# Mutational series of a minibinder against a Ruminococcus tail tube protein

The target is a tail tube protein from Ruminococcus, possibly a single domain of it. All structures and outcomes here are computed predictions, with no experimental test behind them.

Target sequence: MSTYTALTERSALPVNIGGTVIYCESFRISAARVMKEESTADGGTVLTNSAFRSSRLAFTGRVCITDDPEDIILGYNALVRSASGFGINYMGLSFSDCRMLSYTLEDKGGEWADVTVTVMTAEPVIREVTP

Starting binder, 72 residues: SLSEEELIELVEEEYREPLVRRIKKLLKQSPSTEKDRRDMVWFYVQELFEEFGIKSEKAAREFSKEILKLVQ

The predicted pose of the binder on its target:
């Protein structure tokens, strides 16, 4: 079951972060493994494991600020300062135990503010389970 | 050449059904409030009209009301 269609390839996709919907125009994800390379006695190498680095996600897009812009800012500030994790569903993927690393909100005088939200999670990404 | 009014009519006719279908899919994927539905319809109607260079906010609002009824 796919949540992605041809109509969404060039359009923003909604993502709900902390109760605020971002119409996401750009998404970046990075993940990595921490590995150690050790030499062997015969001149070769072995790769020694390693944990997974936390995944870093960045969502860039627009939020509607016509009704409650201060509530959005207060909500994001609370998430940046929170010790608790939260979930994000995006593009049929589920990210659990996310922690907000940073946000930027730019109000340019209109109905839509530009936002970038960066989060980290130590949990692996999974396919979103639809009920 | 087309007037803006003629362009609006063509865009609405061509994209009404695809837009409704897209928004219905997005709404199925997560619970949403009435505000979220209104904001979503408004965002994608504006996105569509911007793509075709249509500047009439009145037309965008009217089309948004139509689309919102169709996705309920």
């Amino acid at each position: 079951m796919s949540t992605y269609t041809a109509l969404t390839e060039r359009s923003a996709l909604p993502v709900n972060i902390g109760g605020t919907v971002i119409y996401c125009e750009s998404f970046r994800i990075s993940a990595a493994r921490v590995m150690k390379e050790e030499s062997t006695a015969d001149g070769g190498t072995v790769l020694t494991n390693s944990a997974f680095r936390s995944s870093r996600l960045a969502f860039t897009g627009r939020v509607c600020i016509t009704d409650d812009p201060e509530d959005i800012i207060l909500g994001y500030n609370a998430l940046v300062r929170s010790a608790s994790g939260f979930g994000i569903n995006y593009m049929g993927l589920s990210f659990s135990d996310c922690r907000m690393l940073s946000y930027t909100l730019e109000d340019k005088g209109g109905e839509w503010a530009d936002v970038t939200v960066t989060v980290m999670t130590a949990e692996p990404v999974i396919r979103e389970v639809t009920p | 050449s087309l007037s803006e009014e003629e362009l609006i009519e063509l865009v609405e006719e061509e994209y009404r059904e695809p837009l409704v279908r897209r928004i219905k899919k997005l709404l199925k994927q997560s619970p949403s409030t009435e505000k979220d539905r209104r904001d979503m319809v408004w965002f994608y109607v504006q996105e569509l009209f911007e793509e075709f260079g249509i500047k009439s906010e009145k037309a965008a609002r009217e089309f948004s009301k139509e689309i919102l009824k169709l996705v309920q």

The binder meets the target mainly through helix 2. Its Met40, Phe43 and Tyr44 gather around target Tyr23, while its Trp42 lies against target Glu111 and Trp112. Toward one end of that helix, Lys35 and Asp39 meet target Asp67 and Cys64, respectively. Toward the other, Glu47 hydrogen-bonds to the target's Ser11–Ala12 loop. Helix 1 places Arg22 at target Ser11 and Leu26 on target Pro14, and helix 3 adds a salt bridge from Arg61 to target Glu111.

Each variant is built on and compared with the baseline, the best design so far. Mutations are always in the binder.

## 1. Asp36Arg

Carrying Asp36Arg, the binder is predicted to attach less firmly. Asp36, in helix 2, only grazes target Val21 and Tyr23, and the arginine variant cannot be placed reliably. The longer, positive side chain may fit poorly beside this nonpolar patch. Asp36 stays.

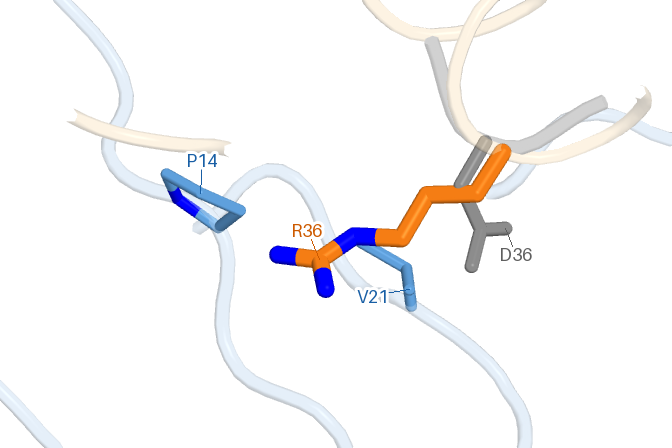
Asp36Arg beside target Pro14 and Val21, with the old side chain gray, the new one orange and target residues blue. Dashes in these pictures mark polar contacts in a single prediction; a bond that most other predictions lack is treated as absent in the text.

## 2. Arg22Leu

The model suggests that Arg22Leu leaves affinity about where it was. Arg22 in helix 1 hydrogen-bonds to target Ser11, whereas leucine just brushes target Leu7. Binder Glu47 also loses its bond to that serine but gains a salt bridge with target Arg62, which may compensate. The baseline is unchanged.

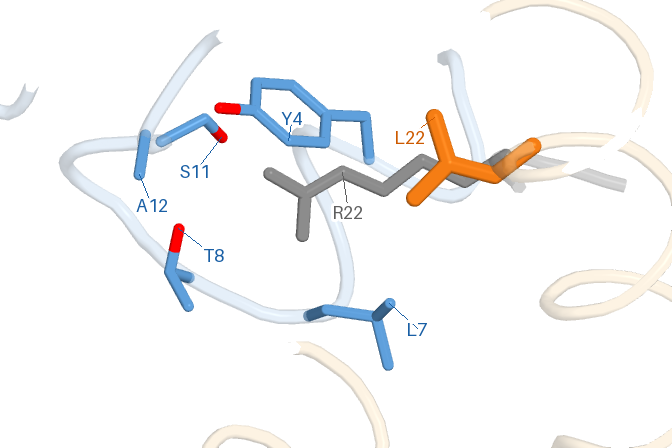
Arg22Leu with target Tyr4, Leu7, Thr8, Ser11 and Ala12.

## 3. Phe43Trp and Tyr44Val

The Phe43Trp/Tyr44Val variant is computed to engage the target far less strongly than the baseline. Both original helix 2 rings rest on target Ala12 and Tyr23, and Tyr44 hydrogen-bonds to that alanine's backbone. No dependable binding arrangement emerges for the variant. Valine lacks tyrosine's reach and hydroxyl, a plausible cause, though this pair cannot separate the mutations. Neither is kept.

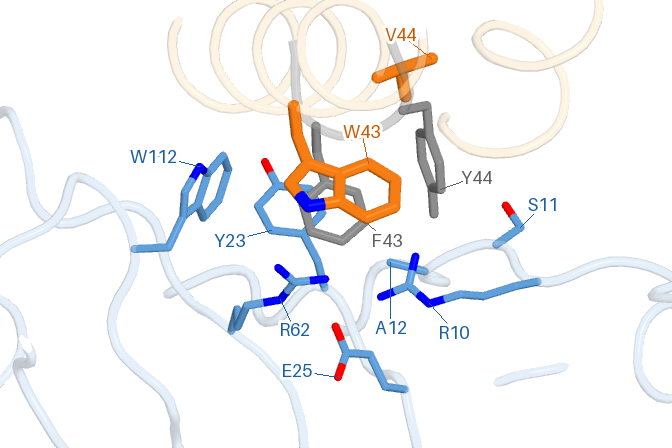
Phe43Trp and Tyr44Val among target residues including Ala12, Tyr23, Arg62 and Trp112.

## 4. Arg22Met and Phe43Leu

With Arg22Met and Phe43Leu, the binder is expected to hold far less firmly. In the baseline, Arg22 bonds to target Ser11 and Phe43 nestles among target Ala12, Tyr23, Arg62 and Trp112. The variant's placement is uncertain. Since position 22 tolerates leucine, loss of the ring at 43 is the likelier cause, although it is not isolated. Both are dropped.

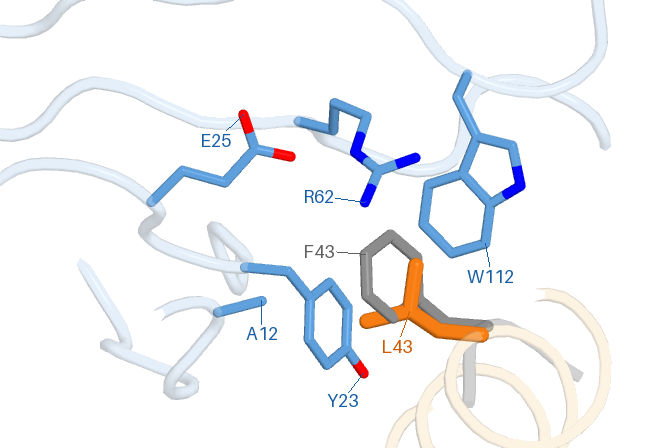
Phe43Leu facing target Ala12, Tyr23, Arg62 and Trp112.

## 5. Asp39His

Asp39His raises the modelled affinity. Like aspartate, histidine at this helix 2 position lies against target Cys64, but it also hydrogen-bonds to target Asp67. Replacing a negative charge with a donor near that carboxylate probably outweighs the loss of binder Lys35's salt bridge to it. His39 enters the baseline.

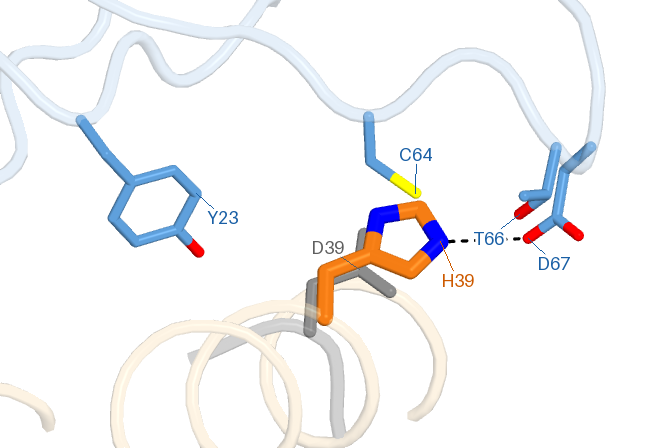
Asp39His near target Tyr23, Cys64, Thr66 and Asp67.

## 6. Lys35Arg and Met40Lys

The Lys35Arg/Met40Lys variant is predicted to bind far more weakly than the baseline. There, Lys35 touches target Asp67 and pairs with target Asp68, while Met40 covers target Pro14 and Tyr23. The model finds no convincing fit for the variant. Burying a charge at position 40 would be costly, but either helix 2 mutation could contribute. Both are discarded.

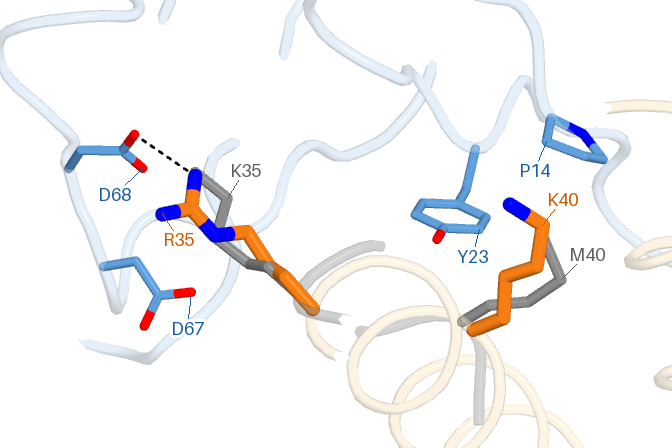
Met40Lys and Lys35Arg with target Pro14, Tyr23, Asp67 and Asp68.

## 7. Glu51Asp

Carrying Glu51Asp, the binder is expected to attach about as firmly. In the current baseline, Glu51 of helix 2 leans on target Leu7, while the shorter aspartate only skims target Tyr4. This peripheral packing seems to matter little, and Glu51 remains.

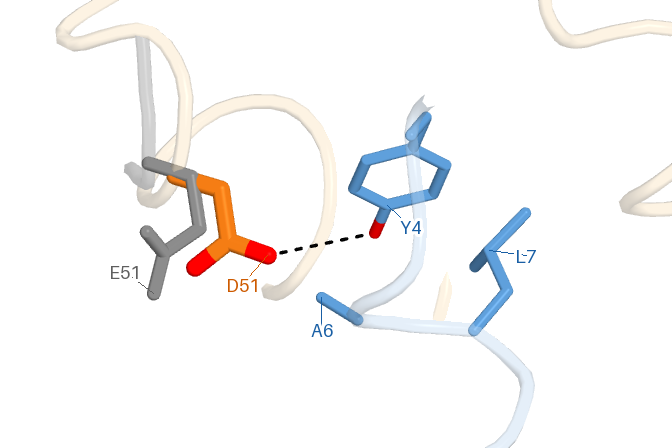
Glu51Asp beside target Tyr4, Ala6 and Leu7.

## 8. Tyr15Val

The model suggests that Tyr15Val leaves affinity essentially unchanged. Tyr15 in helix 1 hydrogen-bonds to the backbone of target Tyr4, and valine makes no lasting contact. A bond at the rim may be worth little because water can replace it. Tyr15 is retained.

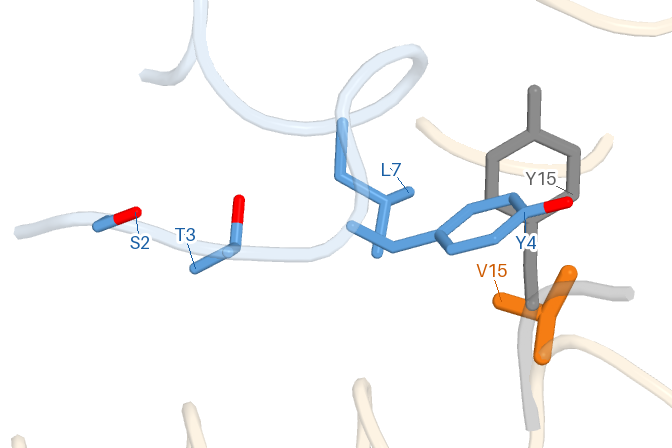
Tyr15Val near target Ser2, Thr3, Tyr4 and Leu7.

## 9. Asp36Asn

The Asp36Asn variant is computed to engage the target more strongly than the baseline. Asparagine grazes target Val21 and Tyr23 just as aspartate does, but binder Pro31 now settles against target Asn16. Given the arginine result, a small neutral side chain may suit this spot better than a charged one, being easier to strip of water. Asn36 is carried forward.

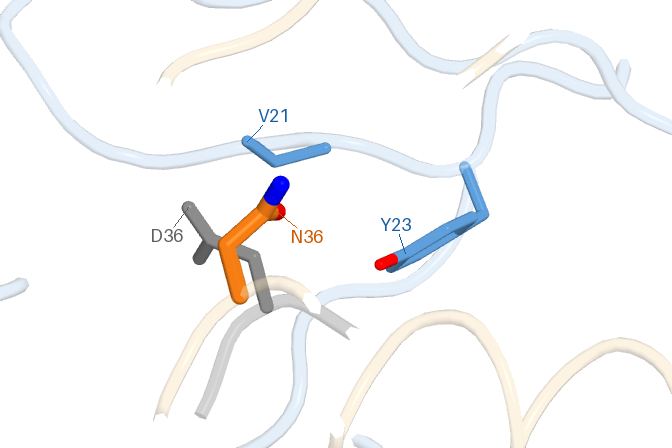
Asp36Asn beside target Val21 and Tyr23.

## 10. Trp42Arg

With Trp42Arg, predicted attachment is about equally firm. Arginine preserves this helix 2 position's packing against target Trp112 and replaces the hydrogen bond to target Glu111 with a salt bridge. Binder Gln46 gains a bond to the same glutamate, and binder Lys35 pairs with target Asp68. These polar gains may offset the lost ring surface. Trp42 stays.

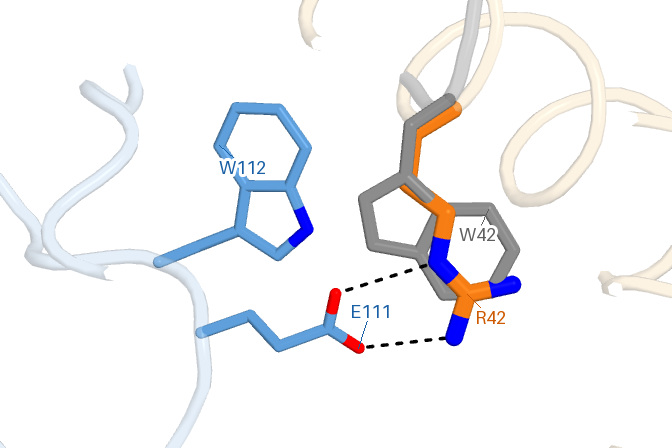
Trp42Arg facing target Glu111 and Trp112.

## 11. Lys25Glu and Ser30Val

Together, Lys25Glu and Ser30Val leave modelled affinity higher than before. Position 25 in helix 1 makes no persistent target contact in either form. In the following loop, Ser30 scarcely reaches target Pro14, whereas valine packs against both it and target Val21. Binder Tyr15 also comes to rest on target Tyr4, and binder Arg22 moves its hydrogen bond from target Ser11 to the backbone of target Leu7. Added nonpolar packing is a reasonable explanation, but neither mutation is tested alone. Both join the baseline.

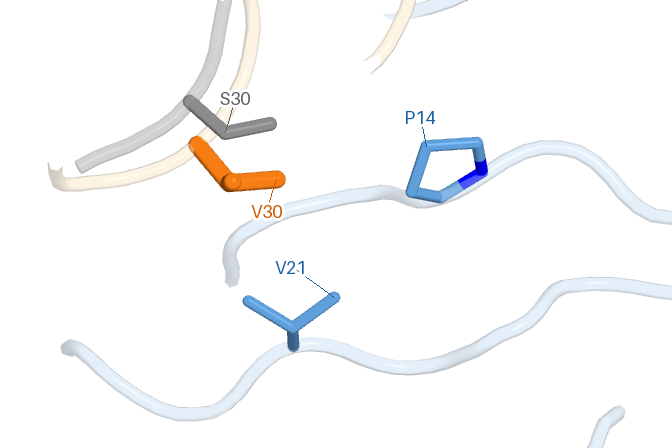
Ser30Val with target Pro14 and Val21.

## 12. Leu19Met

The Leu19Met variant is predicted to bind about as strongly as the baseline. Leu19 in helix 1 sits against target Leu7, a contact methionine does not maintain. The new contacts of binder Tyr15 and Arg22 also vanish, suggesting that this edge contributes little. Leu19 is kept.

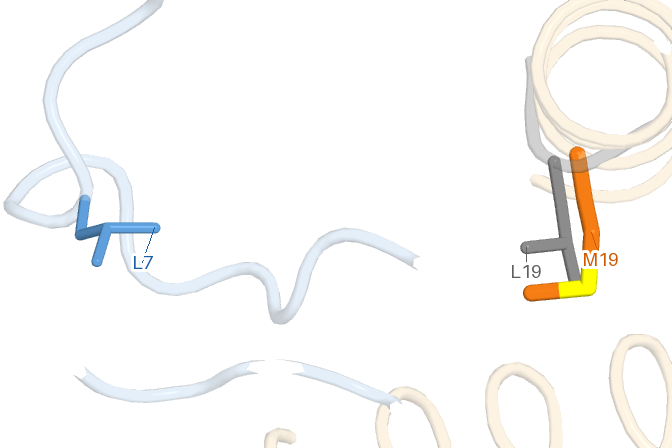
Leu19Met beside target Leu7.

## 13. Phe43Trp

Carrying Phe43Trp alone, the binder is expected to attach with similar firmness. Tryptophan keeps phenylalanine's partners and also reaches target Glu25, while binder Tyr15 loses its packing on target Tyr4 and Arg22 its bond to target Leu7. The site apparently accepts either aromatic ring. That points toward Tyr44Val in variant 3, although the baseline differs. Phe43 remains.

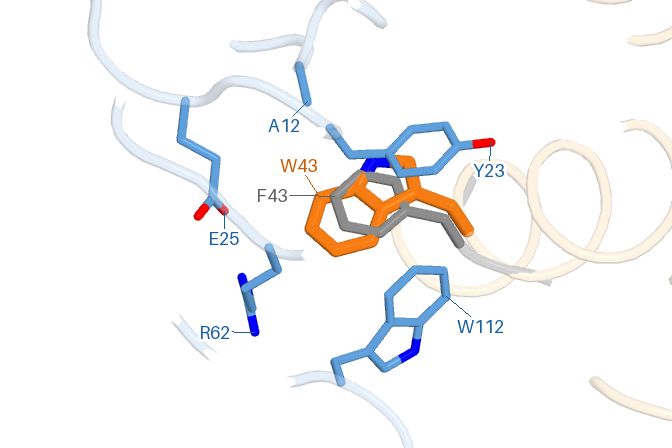
Phe43Trp among target Ala12, Tyr23, Glu25, Arg62 and Trp112.

## 14. Pro18Leu and Pro31Ile

The model suggests that Pro18Leu with Pro31Ile lowers affinity. Position 18 in helix 1 trades a faint contact with target Tyr4 for one with target Leu7. In the loop, isoleucine loosens proline's packing against target Asn16, and binder Arg22 loses its bond to the target backbone. Either proline's rigidity may help position its neighbours, but their effects cannot be separated. Both prolines stay.

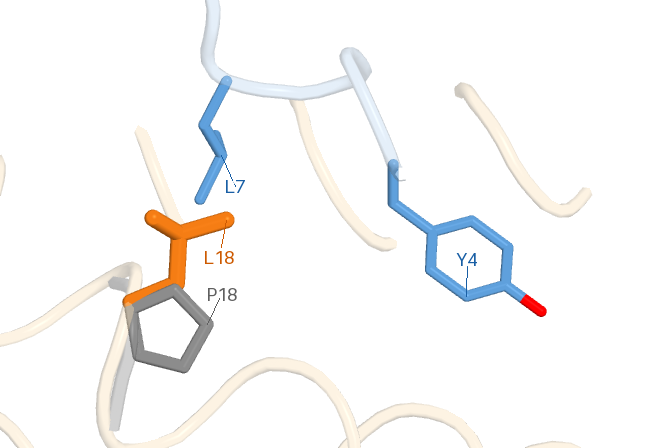
Pro18Leu near target Tyr4 and Leu7.

## 15. Glu47Asp

The Glu47Asp variant engages the target about as strongly as the baseline, according to the model. Aspartate keeps the hydrogen bond to target Ser11 but gives up packing there and the bond to target Ala12's backbone. Binder Arg22's bond to target Leu7 also goes. The serine bond may be sufficient here. Glu47 is retained.

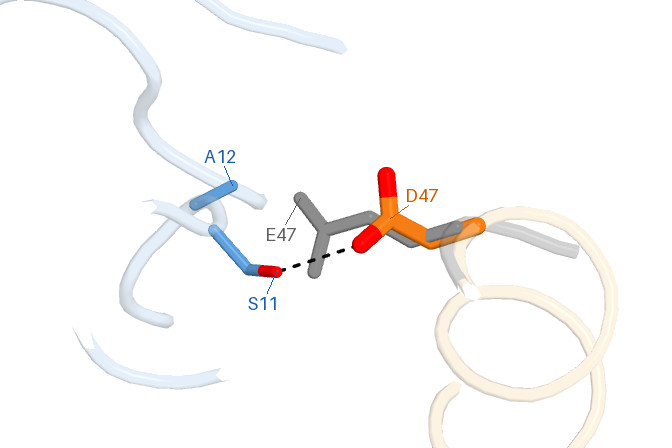
Glu47Asp facing target Ser11 and Ala12.

## 16. Phe52Tyr

With Phe52Tyr, the binder is predicted to hold about as firmly as before. Neither ring at this helix 2 position contacts the target consistently, so the hydroxyl presumably finds no partner there. Binder Tyr15 and Arg22 again lose their respective links to target Tyr4 and Leu7 without evident cost. The baseline stands.

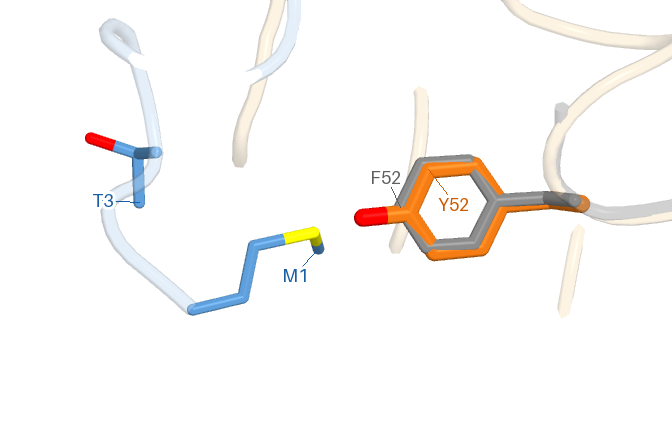
Phe52Tyr with target Met1 and Thr3.

## 17. Leu26Phe and Phe43Trp

Leu26Phe with Phe43Trp leaves computed affinity far lower. In the baseline, Leu26 fits against target Pro14 and Phe43 occupies the site lined by target Tyr23 and Trp112. The variant has no trustworthy bound structure. Because Phe43Trp alone is tolerated on this baseline, crowding from Phe26, alone or combined with tryptophan, is the likely problem. Neither is kept.

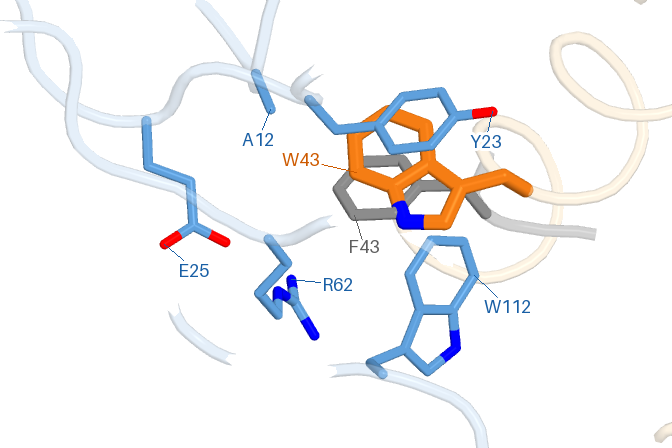
Phe43Trp with target Ala12, Tyr23, Glu25, Arg62 and Trp112.

## 18. His39Gln and Leu48Ile

The His39Gln/Leu48Ile variant is predicted to engage the target less strongly than the baseline. Both positions lie in helix 2. Glutamine retains the packing on target Cys64 and the bond to target Asp67, and position 48 has no stable target contact either way. Binder Tyr15 and Arg22 lose the same links as in several neutral variants, so the contacts do not explain the decline. Both mutations are dropped.

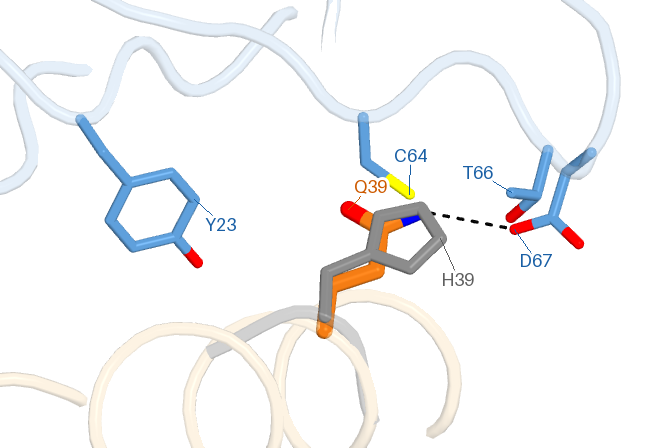
His39Gln near target Tyr23, Cys64, Thr66 and Asp67.

## Final design and target preferences

The best design carries Lys25Glu, Ser30Val, Asp36Asn and Asp39His, and is predicted to bind far better than the start, with a confidently modelled interface.

Final sequence: SLSEEELIELVEEEYREPLVRRIKELLKQVPSTEKNRRHMVWFYVQELFEEFGIKSEKAAREFSKEILKLVQ

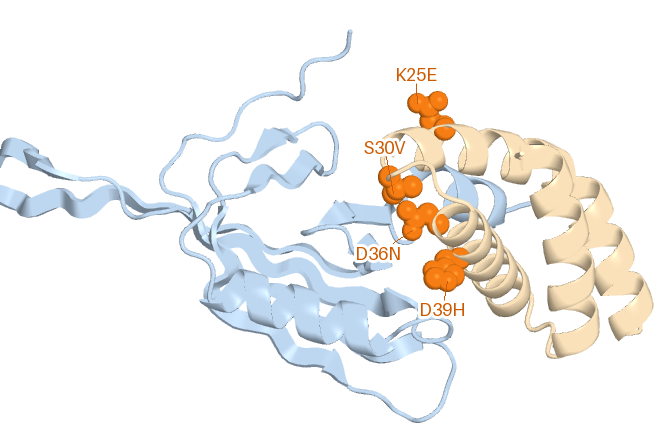
The final complex, with the target pale blue, the binder pale orange and side chains that differ from the start as orange spheres.

The predictions favor a nonpolar core of binder Leu26, Met40, Phe43 and Tyr44 over target Ala12, Pro14 and Tyr23. Position 43 accepts phenylalanine or tryptophan. Around this core, they favor histidine at 39 facing target Asp67, neutral asparagine at 36, and valine at 30 against target Pro14 and Val21, tested only alongside Glu25. Position 42 takes tryptophan or arginine, position 47 takes either acid, and positions 15, 19, 22, 51 and 52 tolerate the single substitutions tried.

The predictions disfavor arginine at 36, replacing both Pro18 and Pro31, and combining Gln39 with Ile48. The largest predicted losses all come from double mutants that alter the core, suggesting that a binder should avoid extra bulk at 26, charge at 40, and loss of the aromatic ring at 43 or 44.